# Tuning a minibinder against a streptococcal Cro/CI family regulator

This site on a Cro/CI family transcriptional regulator from Streptococcus poses a mixed chemical problem. Aspartates, serine, glutamines and exposed backbone lie beside tyrosines, a leucine, a valine and a lysine. A binder has to cover the nonpolar surfaces while replacing the hydrogen bonds that the polar groups would otherwise make with water.

Target sequence: MYIRVKNLREDSDYNQSQIAQYLNCSQSTYSRIESGIQDIPTQFLKKLAKLYGVTTDFLLEMDKE

Starting minibinder, 82 residues: MKRYRVRVREGANGRARRLIFEDERGRRAHVPFQREPGSSRWERIRVPLNAEILTPEELEALLSDPDVRRVLEEGGVLEIAQ

Predicted complex (target, then binder):
Amino acid sequence: MYIRVKNLREDSDYNQSQIAQYLNCSQSTYSRIESGIQDIPTQFLKKLAKLYGVTTDFLLEMDKE
Amino acid sequence: MKRYRVRVREGANGRARRLIFEDERGRRAHVPFQREPGSSRWERIRVPLNAEILTPEELEALLSDPDVRRVLEEGGVLEIAQ
């Protein structure tokens, strides 16, 4: 599960359909990605980092902590 | 006549902000912006709106208002009618 991605979406009051449309994918595809059933494509990761104002390392939990 | 409470939320890295329009029923529409490094200009990121809360036409009118743009750039809370 990409927990930081999920938390940022919920904290921004976006539903999965809105994010899927922003990423140009189906809501079911986005749901599988967010839950970790499917790996997140790099292009989606970049778009989400820009949207939320965070690094890709933060979204992947690869920052120093 | 629609009324909104408008405020801004900033992302952790200082390059993302969201204008938040809250209607009289407490529903919120987030309008996201980004700023490239070295730029003073906030540019809109196109995420679909919930048109029941805020239509694209209403948003364009609100973004033309200098008080709304000041909230985006400086913060604070604004009550505005559409």

All structures here are models, and every effect on binding comes from a calculation rather than an experiment.

At the start, the binder's third strand sets R28 and H30 against the target's S12–Y14 stretch, and P32 against target L51. A binder loop carrying I45, V47 and P48 covers target Y14, Q18, Q21, Y22 and L51. Binder R9, N13 and R18 hydrogen-bond to target D11, G53 and S12, respectively. Each design mutates the template, meaning the best binder so far, and is compared with it.

## 1. R28→T/P32→I

With R28→T/P32→I, predicted binding is weaker. Threonine gives up the salt bridge from binder R28 to target D13, and the binder shifts to a different pose, with I32 against target D11 where P32 lay against target L51. Either third-strand mutation could be responsible, and neither is kept.

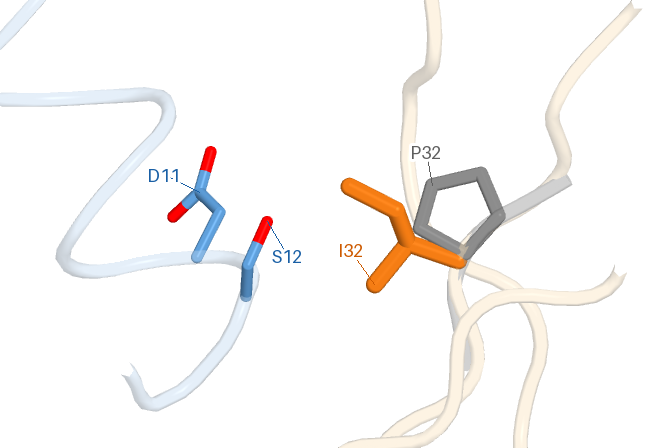
P32→I near target D11 and S12, with the old binder laid onto the new pose; close-ups show the old side chain in gray, the new one in orange and target residues in blue. Here and below, any dashes link polar atoms that lie close in one sampled model; a bond that most other predictions lack is treated as absent in the text.

## 2. G14→S/V31→I

The pair G14→S/V31→I makes predicted binding stronger, and this design becomes the template. Neither loop position 14 nor strand position 31 holds a steady contact with the target, before or after. Elsewhere, binder A12 now rests on target V54, binder R18 hydrogen-bonds to the backbone of target L51, and binder R28 lies against target D13. Hydrogen bonds from binder R9 and N13 to the target backbone are lost.

Serine restricts a loop more than glycine does, and isoleucine adds bulk to a strand, so the benefit may come indirectly through the binder's own shape.

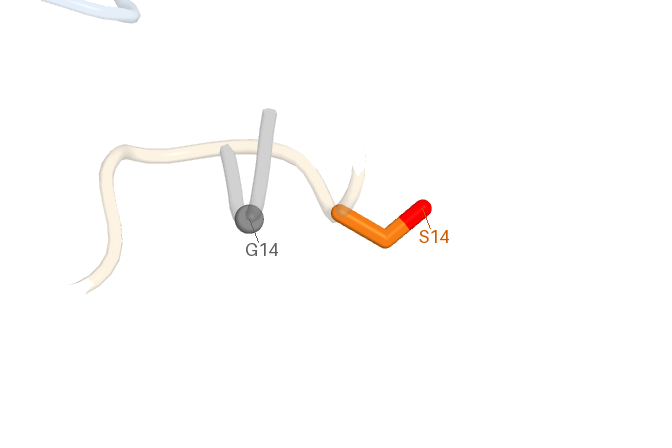
G14→S, with no target residue near enough to be drawn.

## 3. P48→I/L49→I

Predicted binding weakens with P48→I/L49→I, so the template stands. Binder position 48 keeps its backbone hydrogen bond to target Q18 and its contact with target Q21, while position 49 still only grazes Q18. These local contacts do not explain the result, although proline's ring may have helped to hold the loop in shape.

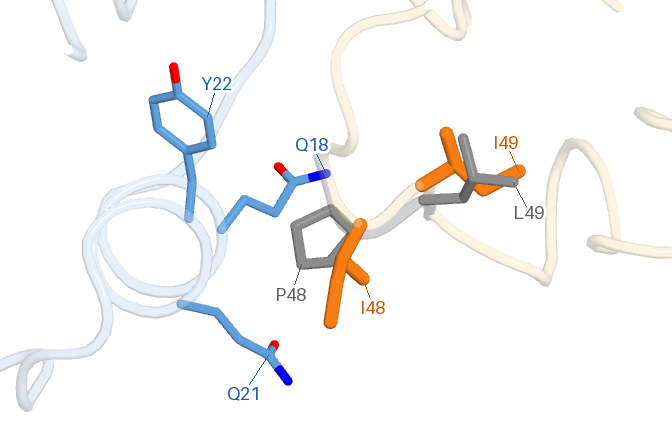
P48→I/L49→I beside target Q18, Q21 and Y22.

## 4. A12→H/H30→V

A12→H/H30→V gives much weaker predicted binding and is discarded. In the template, binder H30 nestles against target S12, D13 and Y14 and hydrogen-bonds along that stretch, while binder A12 meets target G53 and V54. The mutant cannot be placed reliably on the target. Valine lacks histidine's polar ring, which is a plausible cause, but the added bulk at position 12 could also contribute.

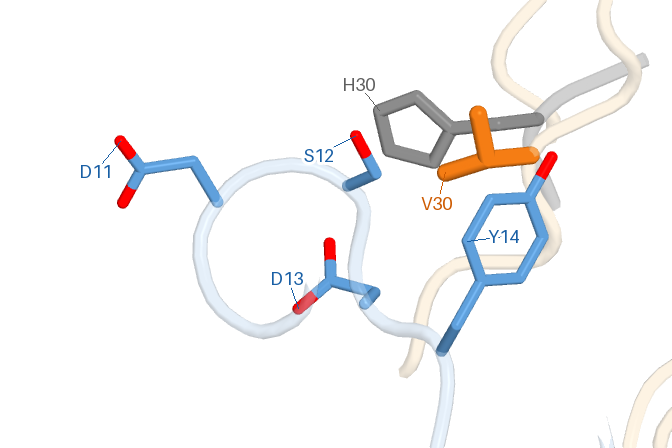
H30→V beside target D11, S12, D13 and Y14.

## 5. I45→V

The single mutation I45→V leaves predicted binding much weaker, and the template keeps isoleucine. Valine touches the same target residues, Y22 and L51, from this binder loop. Farther away, binder N13 gains a hydrogen bond to target G53 and binder R28 loses its packing against target D13. Nothing here clearly accounts for so large a drop, but valine is a carbon smaller and may fill the nonpolar patch less snugly.

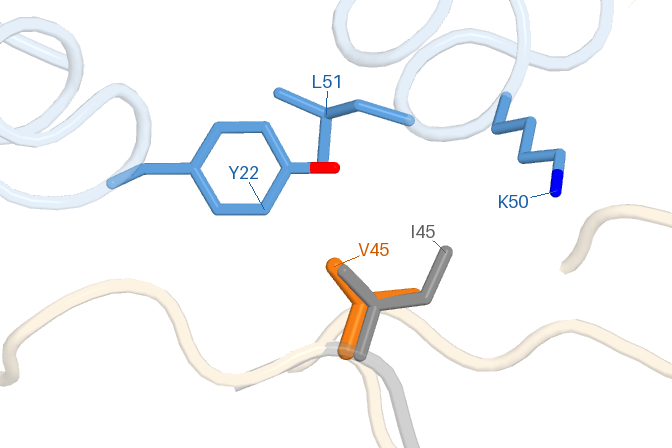
I45→V against target Y22, K50 and L51.

## 6. A16→V/I45→V

For A16→V/I45→V, predicted binding is much weaker than the template's. On the binder's second strand, V16 presses on target G53, which alanine only brushed. Binder V45, however, retains target Y22 without L51, and binder R18 loses its hydrogen bonds to target S12 and L51. The added contact evidently does not make up for the smaller side chain at position 45.

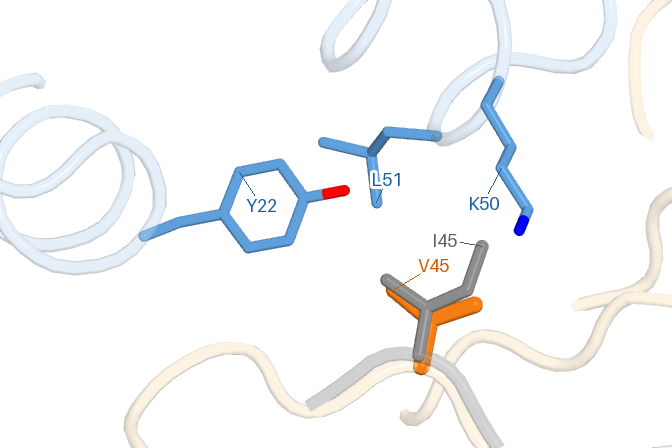
I45→V in the paired design, with target Y22, K50 and L51.

## 7. I45→A/L49→V

Introducing I45→A/L49→V greatly weakens predicted binding. No dependable pose emerges, so the new contacts are unknown. Binder L49 was only at the fringe of target Q18, whereas I45 covered target Y22 and L51. Given the result for I45→V alone, cutting that side chain back to a methyl group is the likelier cause.

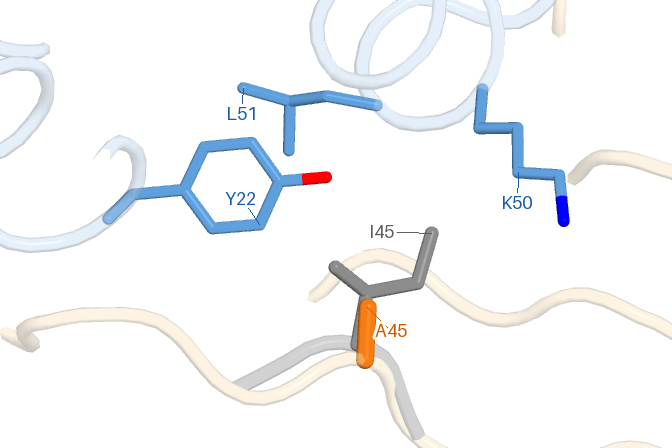
I45→A laid onto the template's pose, near target Y22, K50 and L51.

## 8. N50→S

After N50→S, predicted binding is essentially unchanged, and the template retains asparagine. Either side chain only skims target Q18. Binder N13 gains a hydrogen bond to target G53 while binder A12 leaves target V54. Exchanging small polar residues at this edge of the interface appears to matter little.

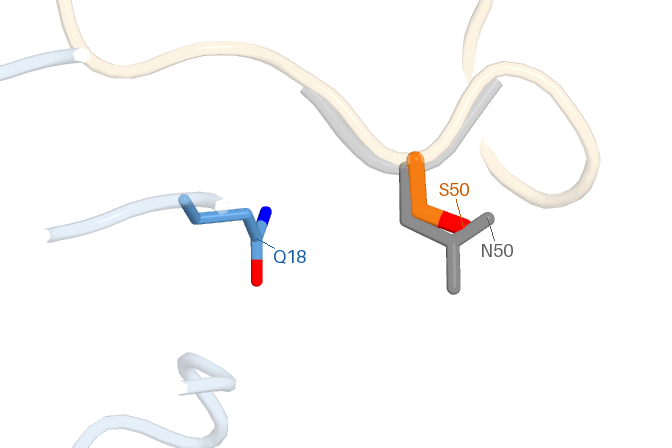
N50→S near target Q18.

## 9. Q34→F

Predicted binding is stronger with Q34→F, which joins the template. Glutamine on the binder's third strand hardly reached target K50, but phenylalanine lies against it. Lysine carries its charge at the end of a hydrocarbon chain, and an aromatic ring can cover that chain, which probably explains the gain. Binder N13 also recovers a backbone-to-backbone hydrogen bond with target G53, although binder A12 and R28 lose packing against target V54 and D13.

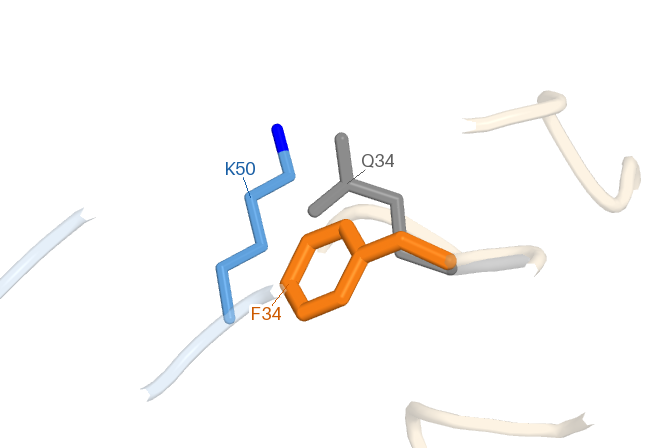
Q34→F beside target K50.

## 10. R18→P

R18→P weakens predicted binding and is not kept. From the binder's second strand, arginine hydrogen-bonded to target S12 and the backbone of target L51, whereas proline makes no lasting contact. The backbone bonds from binder A12 and N13 to target G53 also disappear, as does the contact of binder V47 with target L51. Proline has no backbone NH and may distort the strand, spreading the damage.

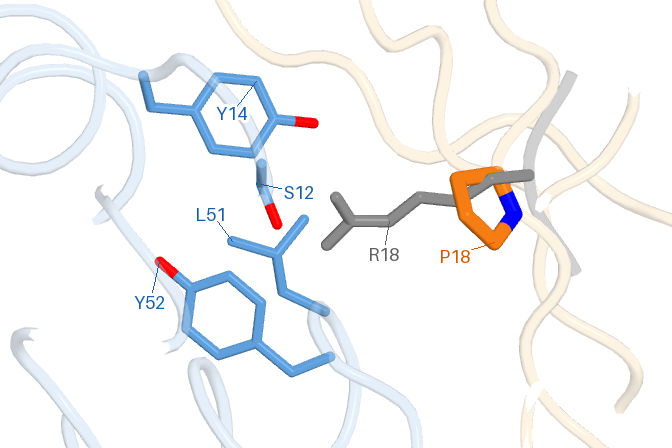
R18→P with target S12, Y14, L51 and Y52.

## 11. H30→E/R46→Y

Much weaker predicted binding follows H30→E/R46→Y, and the complex has no trustworthy pose. Binder R46 was only in glancing contact with target Y22, while H30 was closely engaged with target S12–Y14. Glutamate would bring a negative charge near target D11 and D13, so repulsion may compound the loss of histidine. An effect of the tyrosine cannot be excluded.

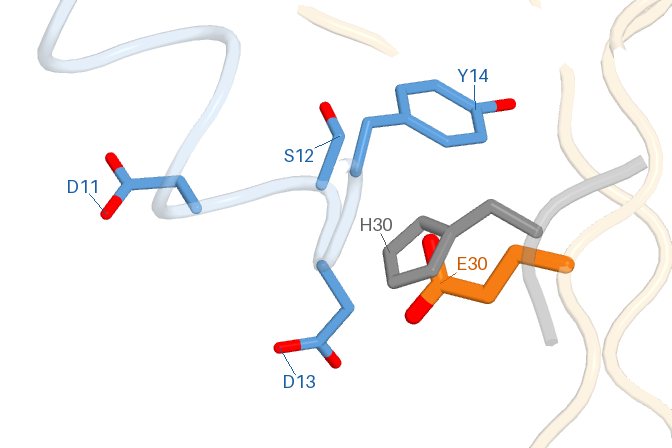
H30→E near target D11, S12, D13 and Y14.

## 12. N13→L/A51→P

Together, N13→L/A51→P strengthen predicted binding, and both are carried forward. Binder L13 preserves the backbone-to-backbone hydrogen bond with target G53 and extends its packing from G53 to target V54 and T55. That bond needs no polar side chain, so leucine can keep it while covering more surface. Binder position 51 has no steady target contact as either residue, though proline may stiffen its loop. The two contributions cannot be separated.

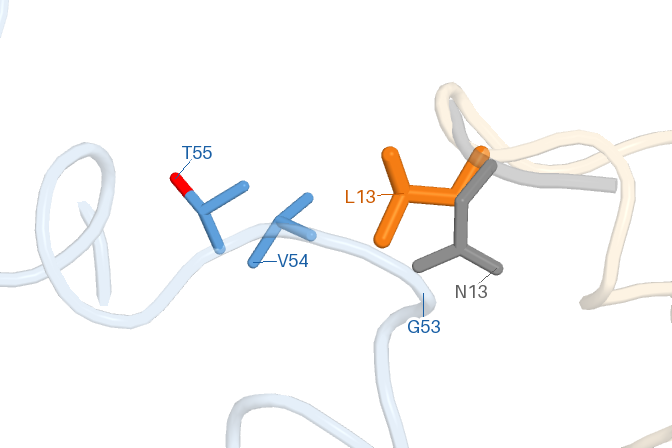
N13→L against target G53, V54 and T55.

## 13. L13→S/P32→V

With L13→S/P32→V, predicted binding becomes far weaker, and the binder's placement is uncertain. Serine is probably too small and polar to cover target G53–T55 as leucine did. Valine also replaces the binder proline that rested on target L51, so separate parts of the interface are disturbed at once. The template is unchanged.

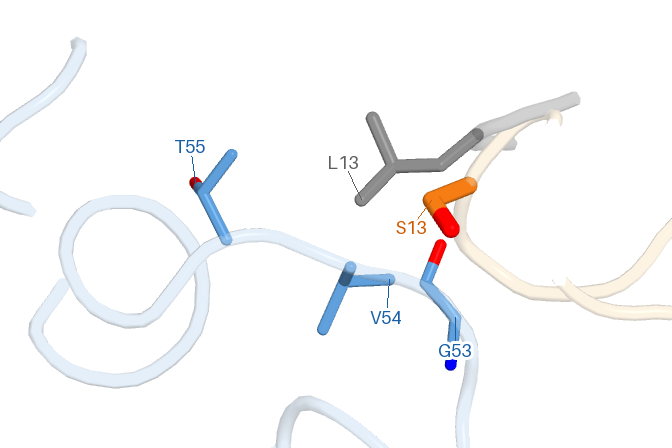
L13→S laid onto the template's pose, beside target G53, V54 and T55.

## 14. L13→H/R28→S

The design carrying L13→H/R28→S shows much weaker predicted binding. Binder H13 still touches target G53 but loses the backbone bond and the reach to target V54 and T55. Binder S28, short and neutral, cannot form arginine's salt bridge with target D13, and nearby binder H30 loses part of its hold on target S12 and D13. New packing by binder A12 and A16 does not compensate, and either mutation could dominate.

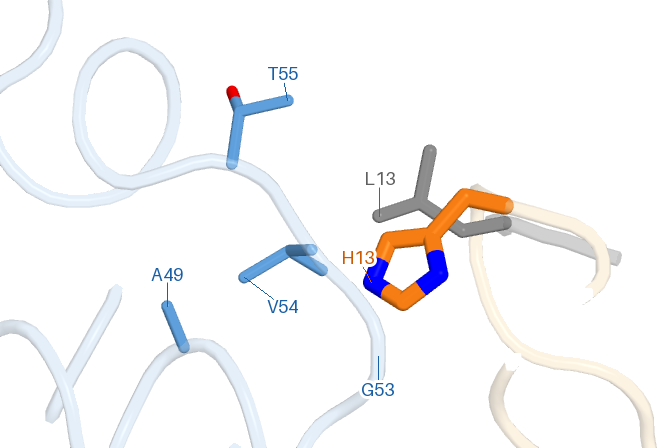
L13→H with target A49, G53, V54 and T55.

## 15. L49→S/N50→Q

Predicted binding is far weaker for L49→S/N50→Q. Both binder loop positions only graze target Q18, before and after, and Q50 also brushes target N15, so the contacts do not explain the drop. One possibility is that leucine supports the binder's own loop, since every design that replaces it fares worse, though always alongside another mutation.

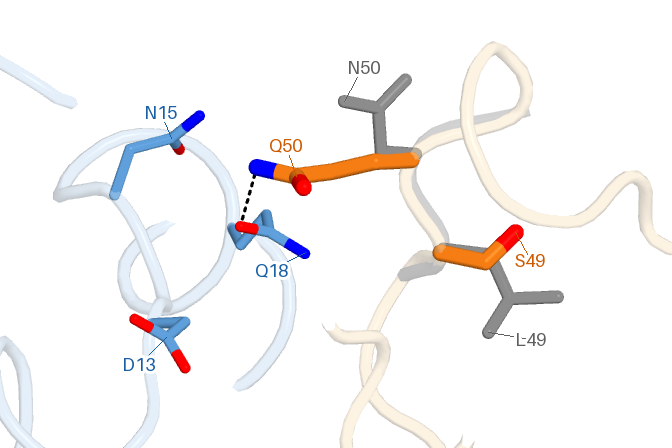
L49→S/N50→Q near target D13, N15 and Q18.

## 16. H30→R

On its own, H30→R makes predicted binding much weaker. Arginine forms a salt bridge with target D13 and keeps the backbone bond to target Y14. It loses histidine's hydrogen bond to the backbone of target S12, along with the packing against D13 and Y14. This stretch of the target seems to reward the fit of a compact polar ring more than an added opposite charge.

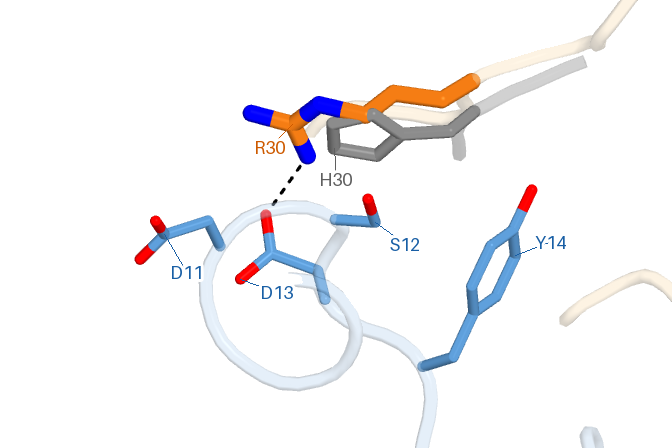
H30→R beside target D11, S12, D13 and Y14.

## 17. P32→W/R46→W

P32→W/R46→W sharply weakens predicted binding and yields no reliable pose. In the template, binder P32 sits against target L51, and binder R46 scarcely meets target Y22. Tryptophan may be too large for the space that proline occupies, but the pairing leaves the cause open.

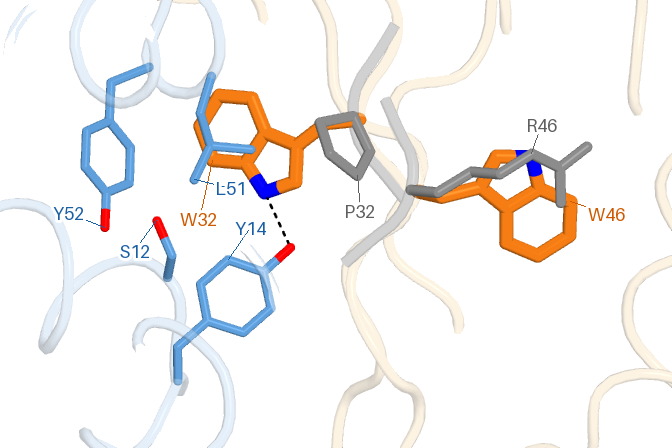
P32→W/R46→W with target S12, Y14, L51 and Y52.

## 18. L13→Q/I45→Y

Under L13→Q/I45→Y, predicted binding is much weaker, and the template stands. The mutant cannot be positioned with confidence. Glutamine puts a polar amide where binder L13 covered target G53–T55, and tyrosine may crowd the spot where binder I45 meets target Y22, K50 and L51. Either could spoil a close nonpolar fit.

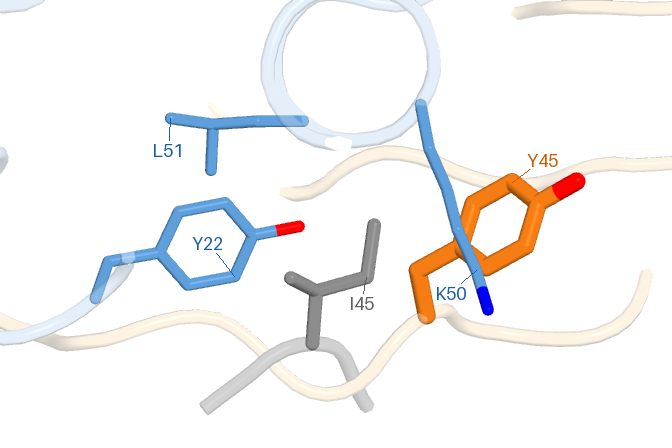
I45→Y near target Y22, K50 and L51.

## The resulting binder

The best design overall is design 12, which carries N13→L/G14→S/V31→I/Q34→F/A51→P. Its predicted binding is much stronger than that of the starting binder, and its interface is modelled with confidence.

Final sequence: MKRYRVRVREGALSRARRLIFEDERGRRAHIPFFREPGSSRWERIRVPLNPEILTPEELEALLSDPDVRRVLEEGGVLEIAQ

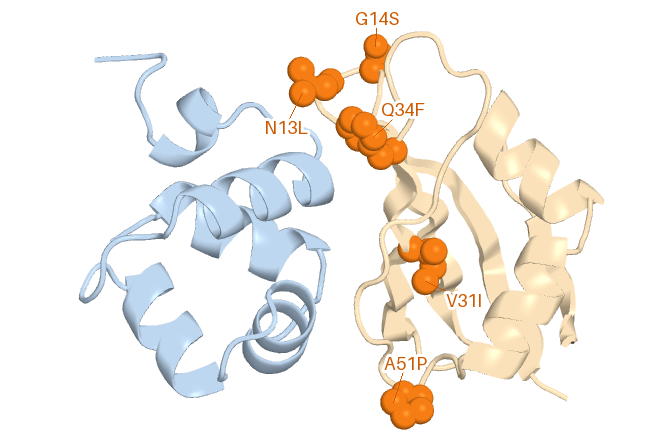
The whole final complex, with the target in pale blue, the binder in pale orange and the side chains that differ from the start as orange spheres.

## What this target wants from a binder

Along the target's S12–Y14 stretch, the predictions favor histidine at binder position 30, supported by R18 hydrogen-bonding to target S12 and R28 pairing with target D13. Over target Y14, Y22 and L51, they favor closely fitted nonpolar side chains, with isoleucine at binder position 45 joined by P32 and V47. Next to these, binder P48 meets target Q18, Q21 and Y22.

At target K50, the predictions favor an aromatic ring at binder position 34. The final model also shows a salt bridge to that lysine from binder E36, which no mutation tests. Against target G53–T55, leucine appears to suit binder position 13, although it is only ever changed together with another residue.

The predictions argue against shrinking binder I45, replacing H30 even with a residue of complementary charge, and putting proline at position 18. Paired mutations suggest further caution about bulk at binder positions 32 and 45, polar residues at 13, and removing the charge at 28. Binder positions with little or no target contact also deserve care, since mutations there accompany both stronger and weaker predicted binding.